The starting design is a 78-residue minibinder modelled against the damage-inducible protein DinB from Phyllobacterium.

Target sequence: MKKHFLRLAHYNQWANRQIYNAAGLLDKDDYFADRRAYFKSMHGTLNHLLAVDKLWFGRFTGDLYALPSYDVILHDNFHELQAVRAAFDDHIIAVVEAINEADIVAPFRWIMINGEPYTSTLDRCLTQIFNHQTHHRGQAHTLLSQLTGDAPALDFFFCMNDDFNESIEA

Starting binder sequence: DEALEIMIEQFNLTDEGAELLTRYYRAHGGDAALLKALVVAFNKDPALRARVLKRDPKTRKYSFNAEALRELMERLAQ

This is the structural model for those sequences.
């Protein structure tokens, strides 16, 4: 299971580079405008993705992240947000690499931001966060398509057709 | 007291921090709603969290300012 999640962590990094590079080419007005997406704008969507990743990977490492709401804006400046996203994607890869295979199927317990306790397994939590990434990245992709008529292809399939799989499976 | 156990584990508390939290929790009747309110307060107010909860960057364990925790939990229990 560890190799599977490591592949998803590398996909996340690749996909975020594509989305952020394309978002960085938008006019500021288009980037910040409330387009009635679930998190309103491209900026809101990208901040939400980073916020939830910080929350979950903080739980996994014991470096707890205080998140007041799911619609928080962490970084108002796009280039700062992009730099933090890139550094955090390296961190995600490192955290997944450090997980022992036996711990992946073990019980994992956490507290939601509303204070409610939960218990599951670490593999289900990792599945949740990587699925959550793809879900909201799809929202960001839709915004790019509507704004520009041209959005980068983010299908996981495209990561499988080059050296990407060889670097993970070696 | 599942909520208490999860909070001790999640925060990776020092032994002293876990004992202190457990003591105040039980002094207020072992009410899980108090722990929920504590987490919500920390999430909503970073300055409050920083006054009450301390992280040692070397050990990555959390501890409490005992008086600040006591006062906060008394206020939340009302």

The binder sits across two parts of the target. Its first and third helices lie against a pair of strands and their connecting loop, from target Arg109 to Pro117. Its fourth helix and two strands meet a separate target loop containing Asp63, Leu64 and Ala66. All structures and binding effects here are model predictions, and experiments might show otherwise. Each mutant is compared with the parent sequence, meaning the best design up to that point.

Y62F removes the hydroxyl from binder Tyr62, a second-strand residue that hydrogen-bonds to the backbone of target Leu64. The mutation is predicted to compromise affinity, and it is set aside. The mutant cannot be placed on the target with confidence. Since phenylalanine retains the ring, the hydroxyl and its hydrogen bond are the likely loss.

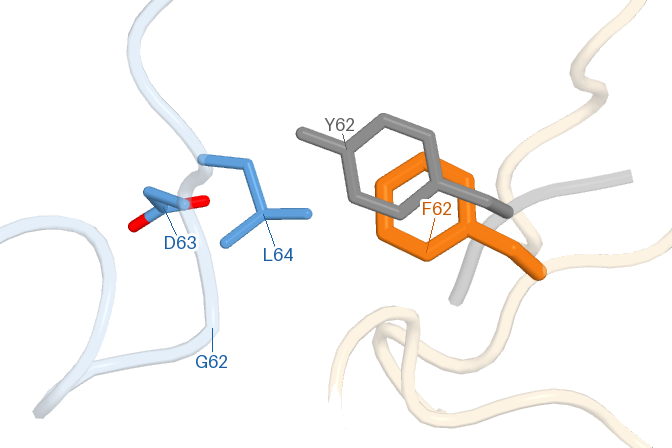
Y62F near target Gly62, Asp63 and Leu64, with the old side chain in gray, the new one in orange and target residues in blue. Throughout, dashed lines are the polar contacts of just the one model drawn; the text follows the consensus of the predictions, so the two can differ.

M7F puts an aromatic ring in the first helix, where binder Met7 rests against target Ile111. The change is classed as affinity-neutral in the model and is not kept. Phe7 touches the same isoleucine, as now does binder Gln10. Either hydrophobic side chain seems able to cover this spot.

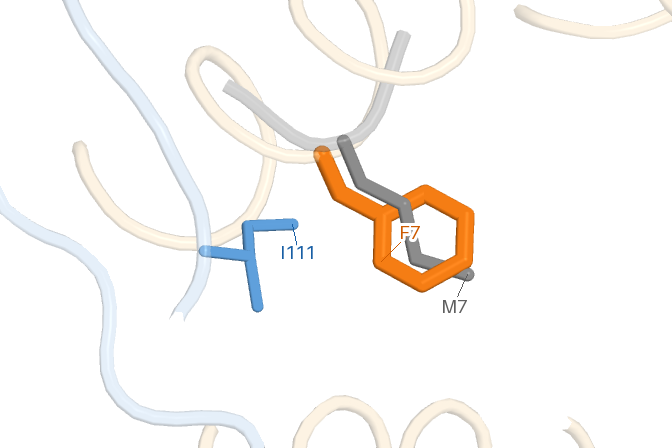
M7F beside target Ile111.

R49Q shortens and neutralizes binder Arg49 in the fourth helix, which hydrogen-bonds to the backbone of target Leu64 and leans on Ala66. Computationally, this mutant binds more favorably than the parent sequence, and takes its place. Gln49 only grazes those two residues, but contacts appear elsewhere: binder Gln10 with target Ile111, binder Asn43 with target Ile113, and binder Pro46 with target Ala66. Removing a long, charged side chain may let the surrounding surfaces settle together.

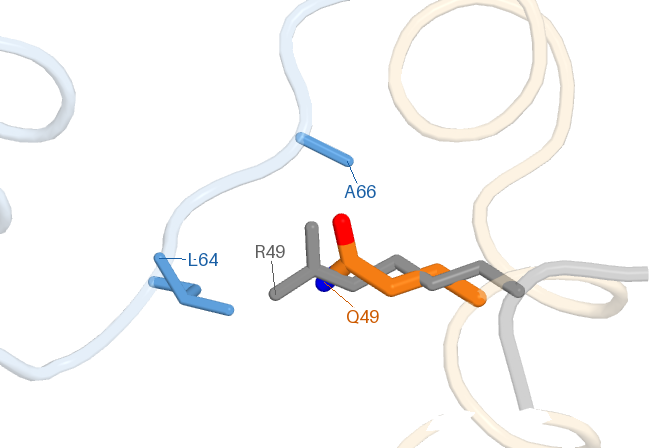
R49Q with target Leu64 and Ala66.

N43S trims binder Asn43 in the third helix, which touches target Ile113 and hydrogen-bonds to its backbone. For predicted binding, the mutation is very harmful, and it is discarded. No reliable bound arrangement emerges. Serine is polar too, but probably too short to reach the backbone or fill the space beside Ile113.

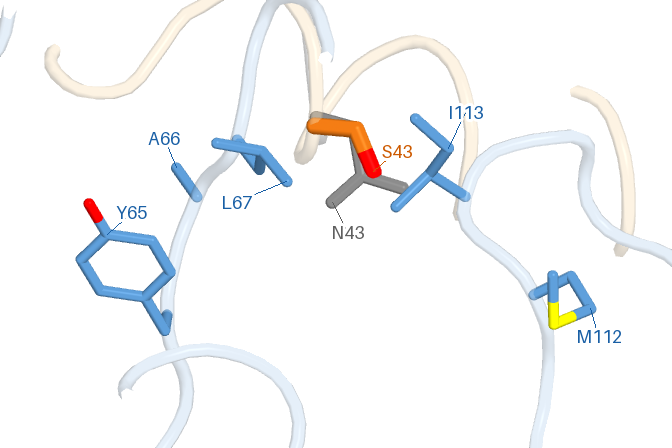
N43S among target Tyr65, Ala66, Leu67, Met112 and Ile113.

Q10M exchanges an amide for a thioether at binder Gln10, a first-helix residue in contact with target Arg59, Trp110 and Ile111. The mutant is expected to be a weaker binder than the parent sequence, so glutamine stays. The position of the mutant on the target is uncertain. Methionine has similar reach but cannot donate a hydrogen bond, as Gln10 does to the target backbone in the starting design, which suggests that the polar tip matters.

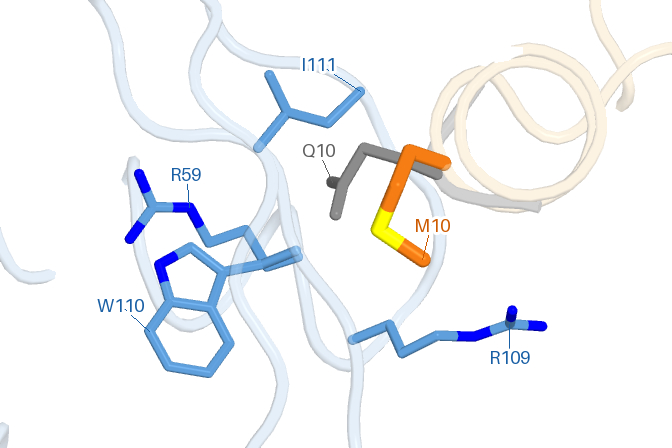
Q10M with target Arg59, Arg109, Trp110 and Ile111.

Y62L places an aliphatic side chain at binder Tyr62, which in the current parent both lies against target Leu64 and hydrogen-bonds to its backbone. The mutation lowers predicted affinity and is dropped. Again the model settles on no dependable complex. Leucine and phenylalanine both lack the hydroxyl, so hydrophobic contact alone appears insufficient here.

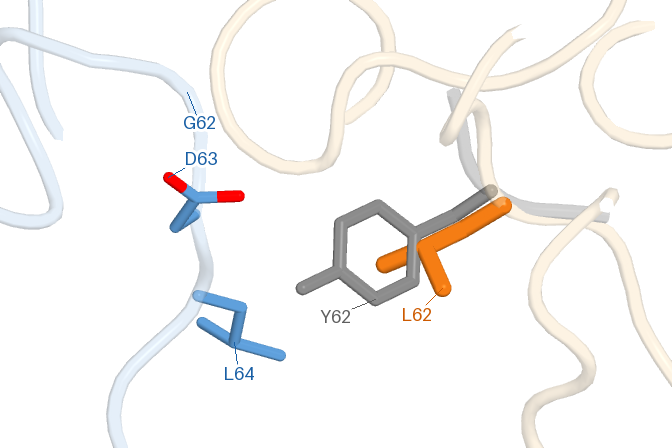
Y62L near target Gly62, Asp63 and Leu64.

Q49M makes binder position 49 hydrophobic, where glutamine only brushes target Leu64 and Ala66. The computed effect is affinity-neutral, and the parent sequence stands. Met49 makes a fuller contact with Ala66, but covering so small a side chain apparently adds little.

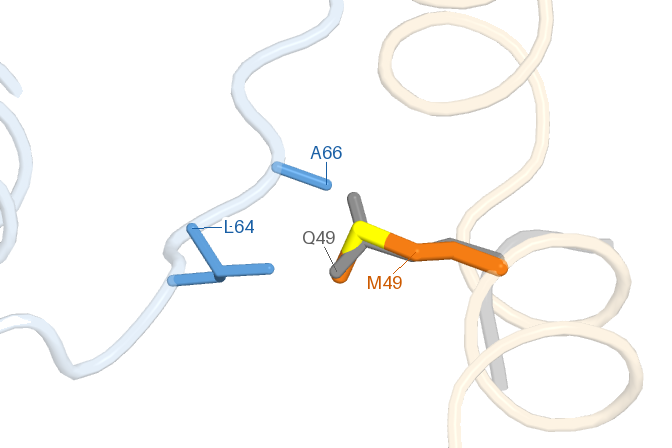
Q49M with target Leu64 and Ala66.

F11E introduces a negative charge at binder Phe11, a first-helix residue lying against target Leu64. In the model, this mutant binds far less favorably than the parent sequence and is rejected. It has no trustworthy placement on the target. A carboxylate is costly to strip of water, and a leucine side chain offers nothing in return, which probably accounts for the loss.

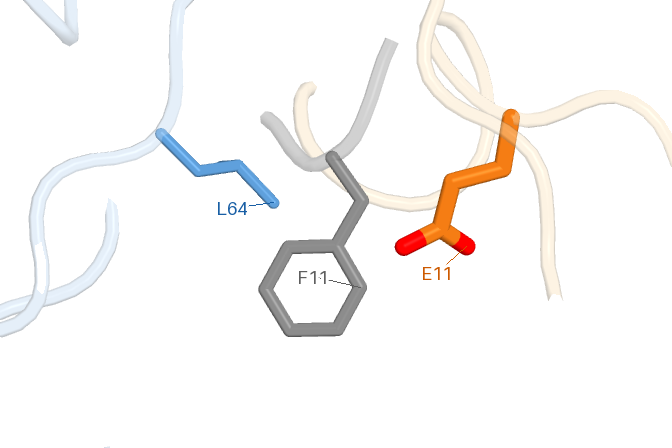
F11E beside target Leu64, with the mutant laid onto the earlier design's pose.

N43H brings an imidazole ring to binder Asn43, whose amide meets both the side chain and the backbone of target Ile113. For predicted binding, the mutation is highly beneficial, and it joins R49Q in the parent sequence. His43 still touches Ile113 but hydrogen-bonds to the backbone of target Leu67 instead, while binder Pro46 gains contact with target Pro68. Histidine seems to have the size and polarity to bridge the two target loops.

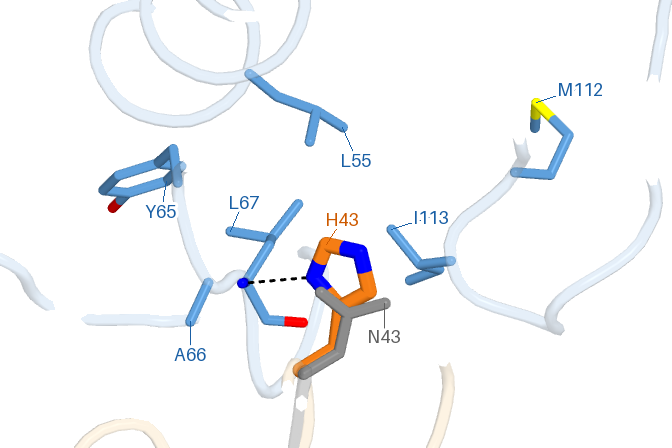
N43H among target Leu55, Tyr65, Ala66, Leu67, Met112 and Ile113.

E9D removes one methylene from binder Glu9, which forms a salt bridge from the first helix to target Arg109. The mutant is predicted to bind about as well as the parent sequence and is not adopted. Asp9 has no persistent partner on the target. The bridge thus appears dispensable, perhaps because binder Glu5 pairs with the same arginine.

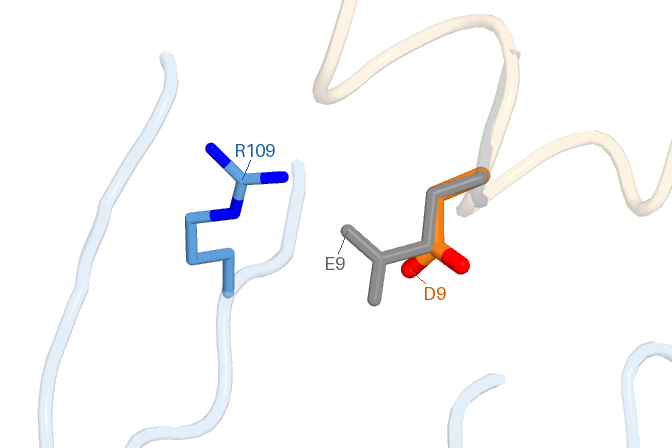
E9D near target Arg109.

F11M replaces the ring of binder Phe11, which covers target Leu64, with a flexible nonpolar chain. The mutation spares predicted affinity, and phenylalanine is retained. Met11 keeps the Leu64 contact, although binder Gln10 loses a hydrogen bond to the backbone of target Arg109. Taken with F11E, this suggests that the position needs hydrophobicity more than aromaticity.

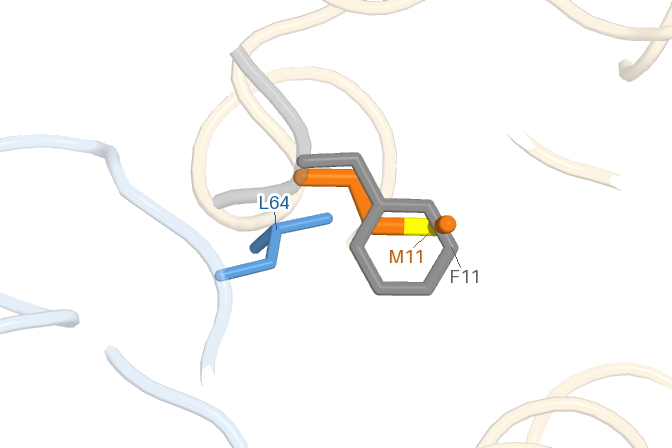
F11M beside target Leu64.

E5W substitutes a large indole for binder Glu5, the other first-helix salt-bridge partner of target Arg109. The model marks the change as affinity-reducing, and it is not carried forward. Trp5 lies against the arginine, but that contact evidently does not replace the charge pairing. Unlike E9D, this mutation also removes a negative charge from the neighborhood, which may explain the difference.

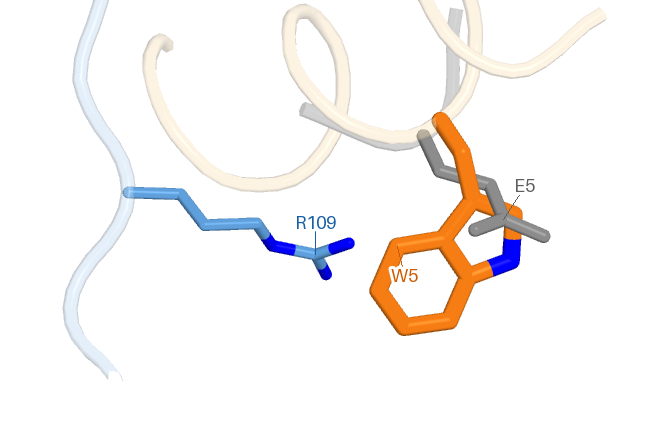
E5W beside target Arg109.

A3L enlarges binder Ala3, near the start of the first helix, which has no lasting contact with the target. Computationally, the mutant compares favorably with the parent sequence in binding, and A3L is kept. Leu3 reaches target Ile111 and Pro117, while binder Ile6 lets go of Pro117 and binder Gln10 of Ile111. Leucine suits a helix and probably covers this nonpolar patch better than its neighbors did.

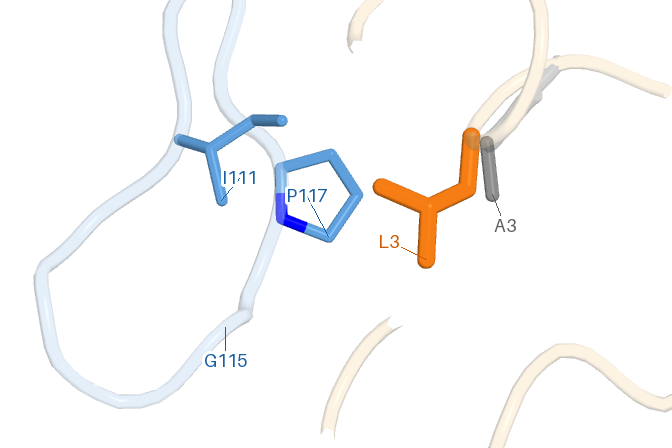
A3L with target Ile111, Gly115 and Pro117.

P46W puts a bulky side chain in the fourth helix, where binder Pro46 nestles against target Ala66 and Pro68. The mutation is severely harmful to modelled binding and is abandoned. Trp46 touches Ala66 but not Pro68, and binder Gln10 leaves target Arg109, moving its hydrogen bond to the backbone of Ile111. So distant a change suggests that the indole shifts the whole binder, though losing proline's rigidity may also contribute.

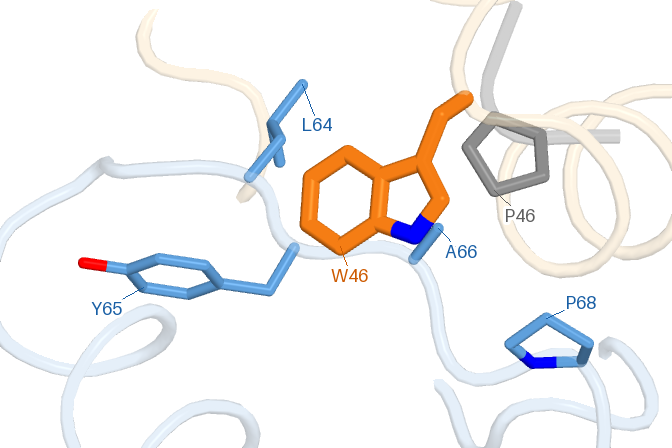
P46W with target Leu64, Tyr65, Ala66 and Pro68.

Q49N shortens binder Gln49, which lies at the fringe of target Leu64 and Ala66. The mutant is essentially no different from the parent sequence in predicted binding, so Gln49 remains. Asn49 just skims Ala66. Binder Asn12 gains a hydrogen bond to the backbone of target Gly62, and binder Phe42 meets target Leu64 and Tyr65, but binder Pro46 loses both its contacts. With three neutral residues performing alike, the earlier gain at position 49 probably came from removing arginine.

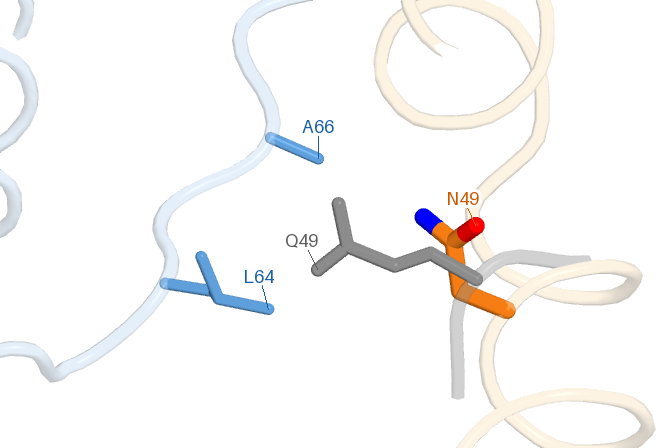
Q49N with target Leu64 and Ala66.

R55Q takes the charge from binder Arg55, a first-strand residue that forms a salt bridge with target Asp63. The mutation boosts predicted affinity and enters the parent sequence. Gln55 hydrogen-bonds to the same aspartate, and binder Asn12 bonds to the backbone of target Gly62. A shorter partner may let this loop sit closer, but the Asn12 bond also appears with the neutral Q49N, so the contacts do not fully explain the gain.

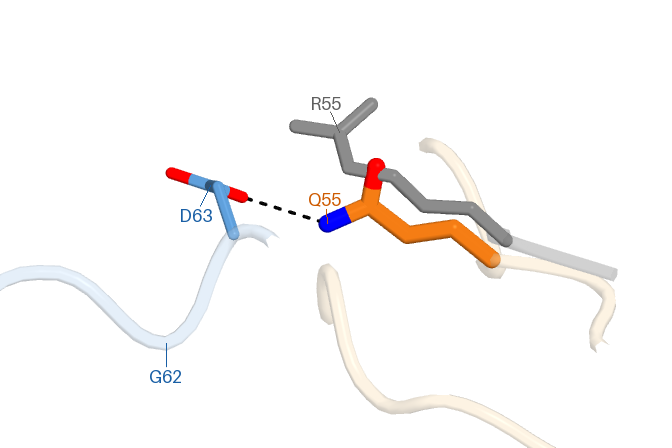
R55Q with target Gly62 and Asp63.

H43W enlarges the ring of binder His43, which touches target Ile113 and hydrogen-bonds to the backbone of Leu67. The change is computed to be strongly affinity-reducing, and histidine stays. Trp43 contacts target Leu55, Leu64, Tyr65 and Ile113, and bonds to Leu67 through its own backbone. However, binder Gln10 trades target Arg109 for the backbone of Ile111, and binder Asn12 loses its bond to target Gly62. The indole seems to win local contact by displacing the rest of the interface.

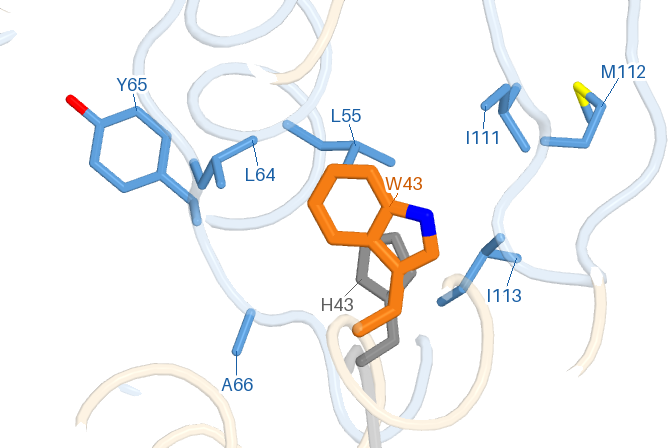
H43W among target Leu55, Leu64, Tyr65, Ala66, Ile111, Met112 and Ile113.

H43V puts a small, branched side chain in place of binder His43, the link between target Leu67 and Ile113. In the model, this mutant binds less favorably than the parent sequence and is not kept. Val43 touches both residues, but only its backbone can hydrogen-bond to Leu67. Binder Gln10 and Asn12 again lose their holds on target Arg109 and Gly62, respectively. Hydrophobic contact apparently cannot stand in for a polar side chain of suitable reach.

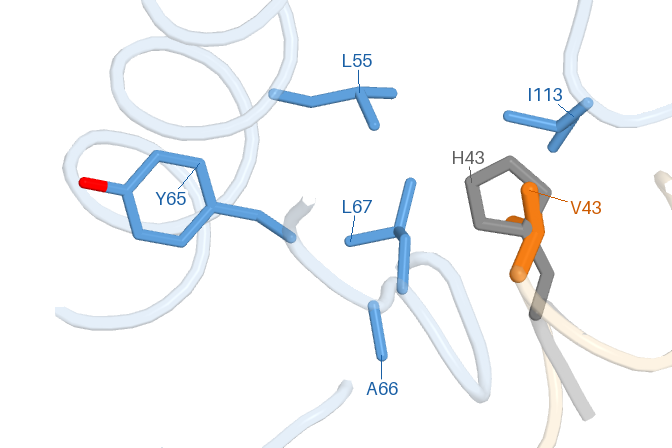
H43V among target Leu55, Tyr65, Ala66, Leu67 and Ile113.

The best design overall carries A3L+N43H+R49Q+R55Q. It is predicted to bind far better than the starting design, and its interface is modelled with confidence.

Final binder sequence: DELLEIMIEQFNLTDEGAELLTRYYRAHGGDAALLKALVVAFHKDPALQARVLKQDPKTRKYSFNAEALRELMERLAQ

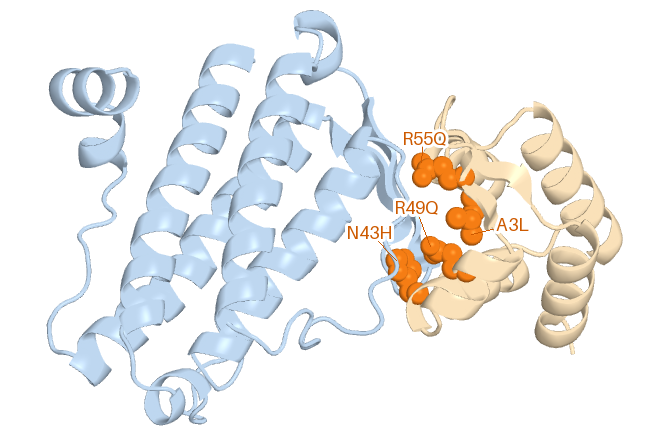
The final complex, with the target in pale blue, the binder in pale orange and the side chains that differ from the start as orange spheres.

On this target, the predictions favor a binder that combines hydrogen bonds to exposed backbone with nonpolar cover for Leu64, Ile111 and Pro117. The backbone bonds come from histidine at binder position 43, reaching target Leu67; tyrosine at 62, reaching target Leu64; and glutamine at 10, reaching target Arg59 and Arg109. The cover comes from leucine at binder position 3 and either methionine or phenylalanine at 7 and 11, while compact proline at 46 fits against target Ala66 and Pro68. Glutamate is preferred to tryptophan at binder position 5, facing target Arg109, whereas the salt bridge from position 9 appears optional. Near the target's Asp63–Ala66 stretch, glutamine is favored over arginine at binder positions 49 and 55, with methionine or asparagine serving about as well at 49.

The changes the predictions disfavor are an acidic residue at binder position 11, loss of the polar tips at 10 and 62, tryptophan at 43 or 46, and side chains as short as serine or valine at 43.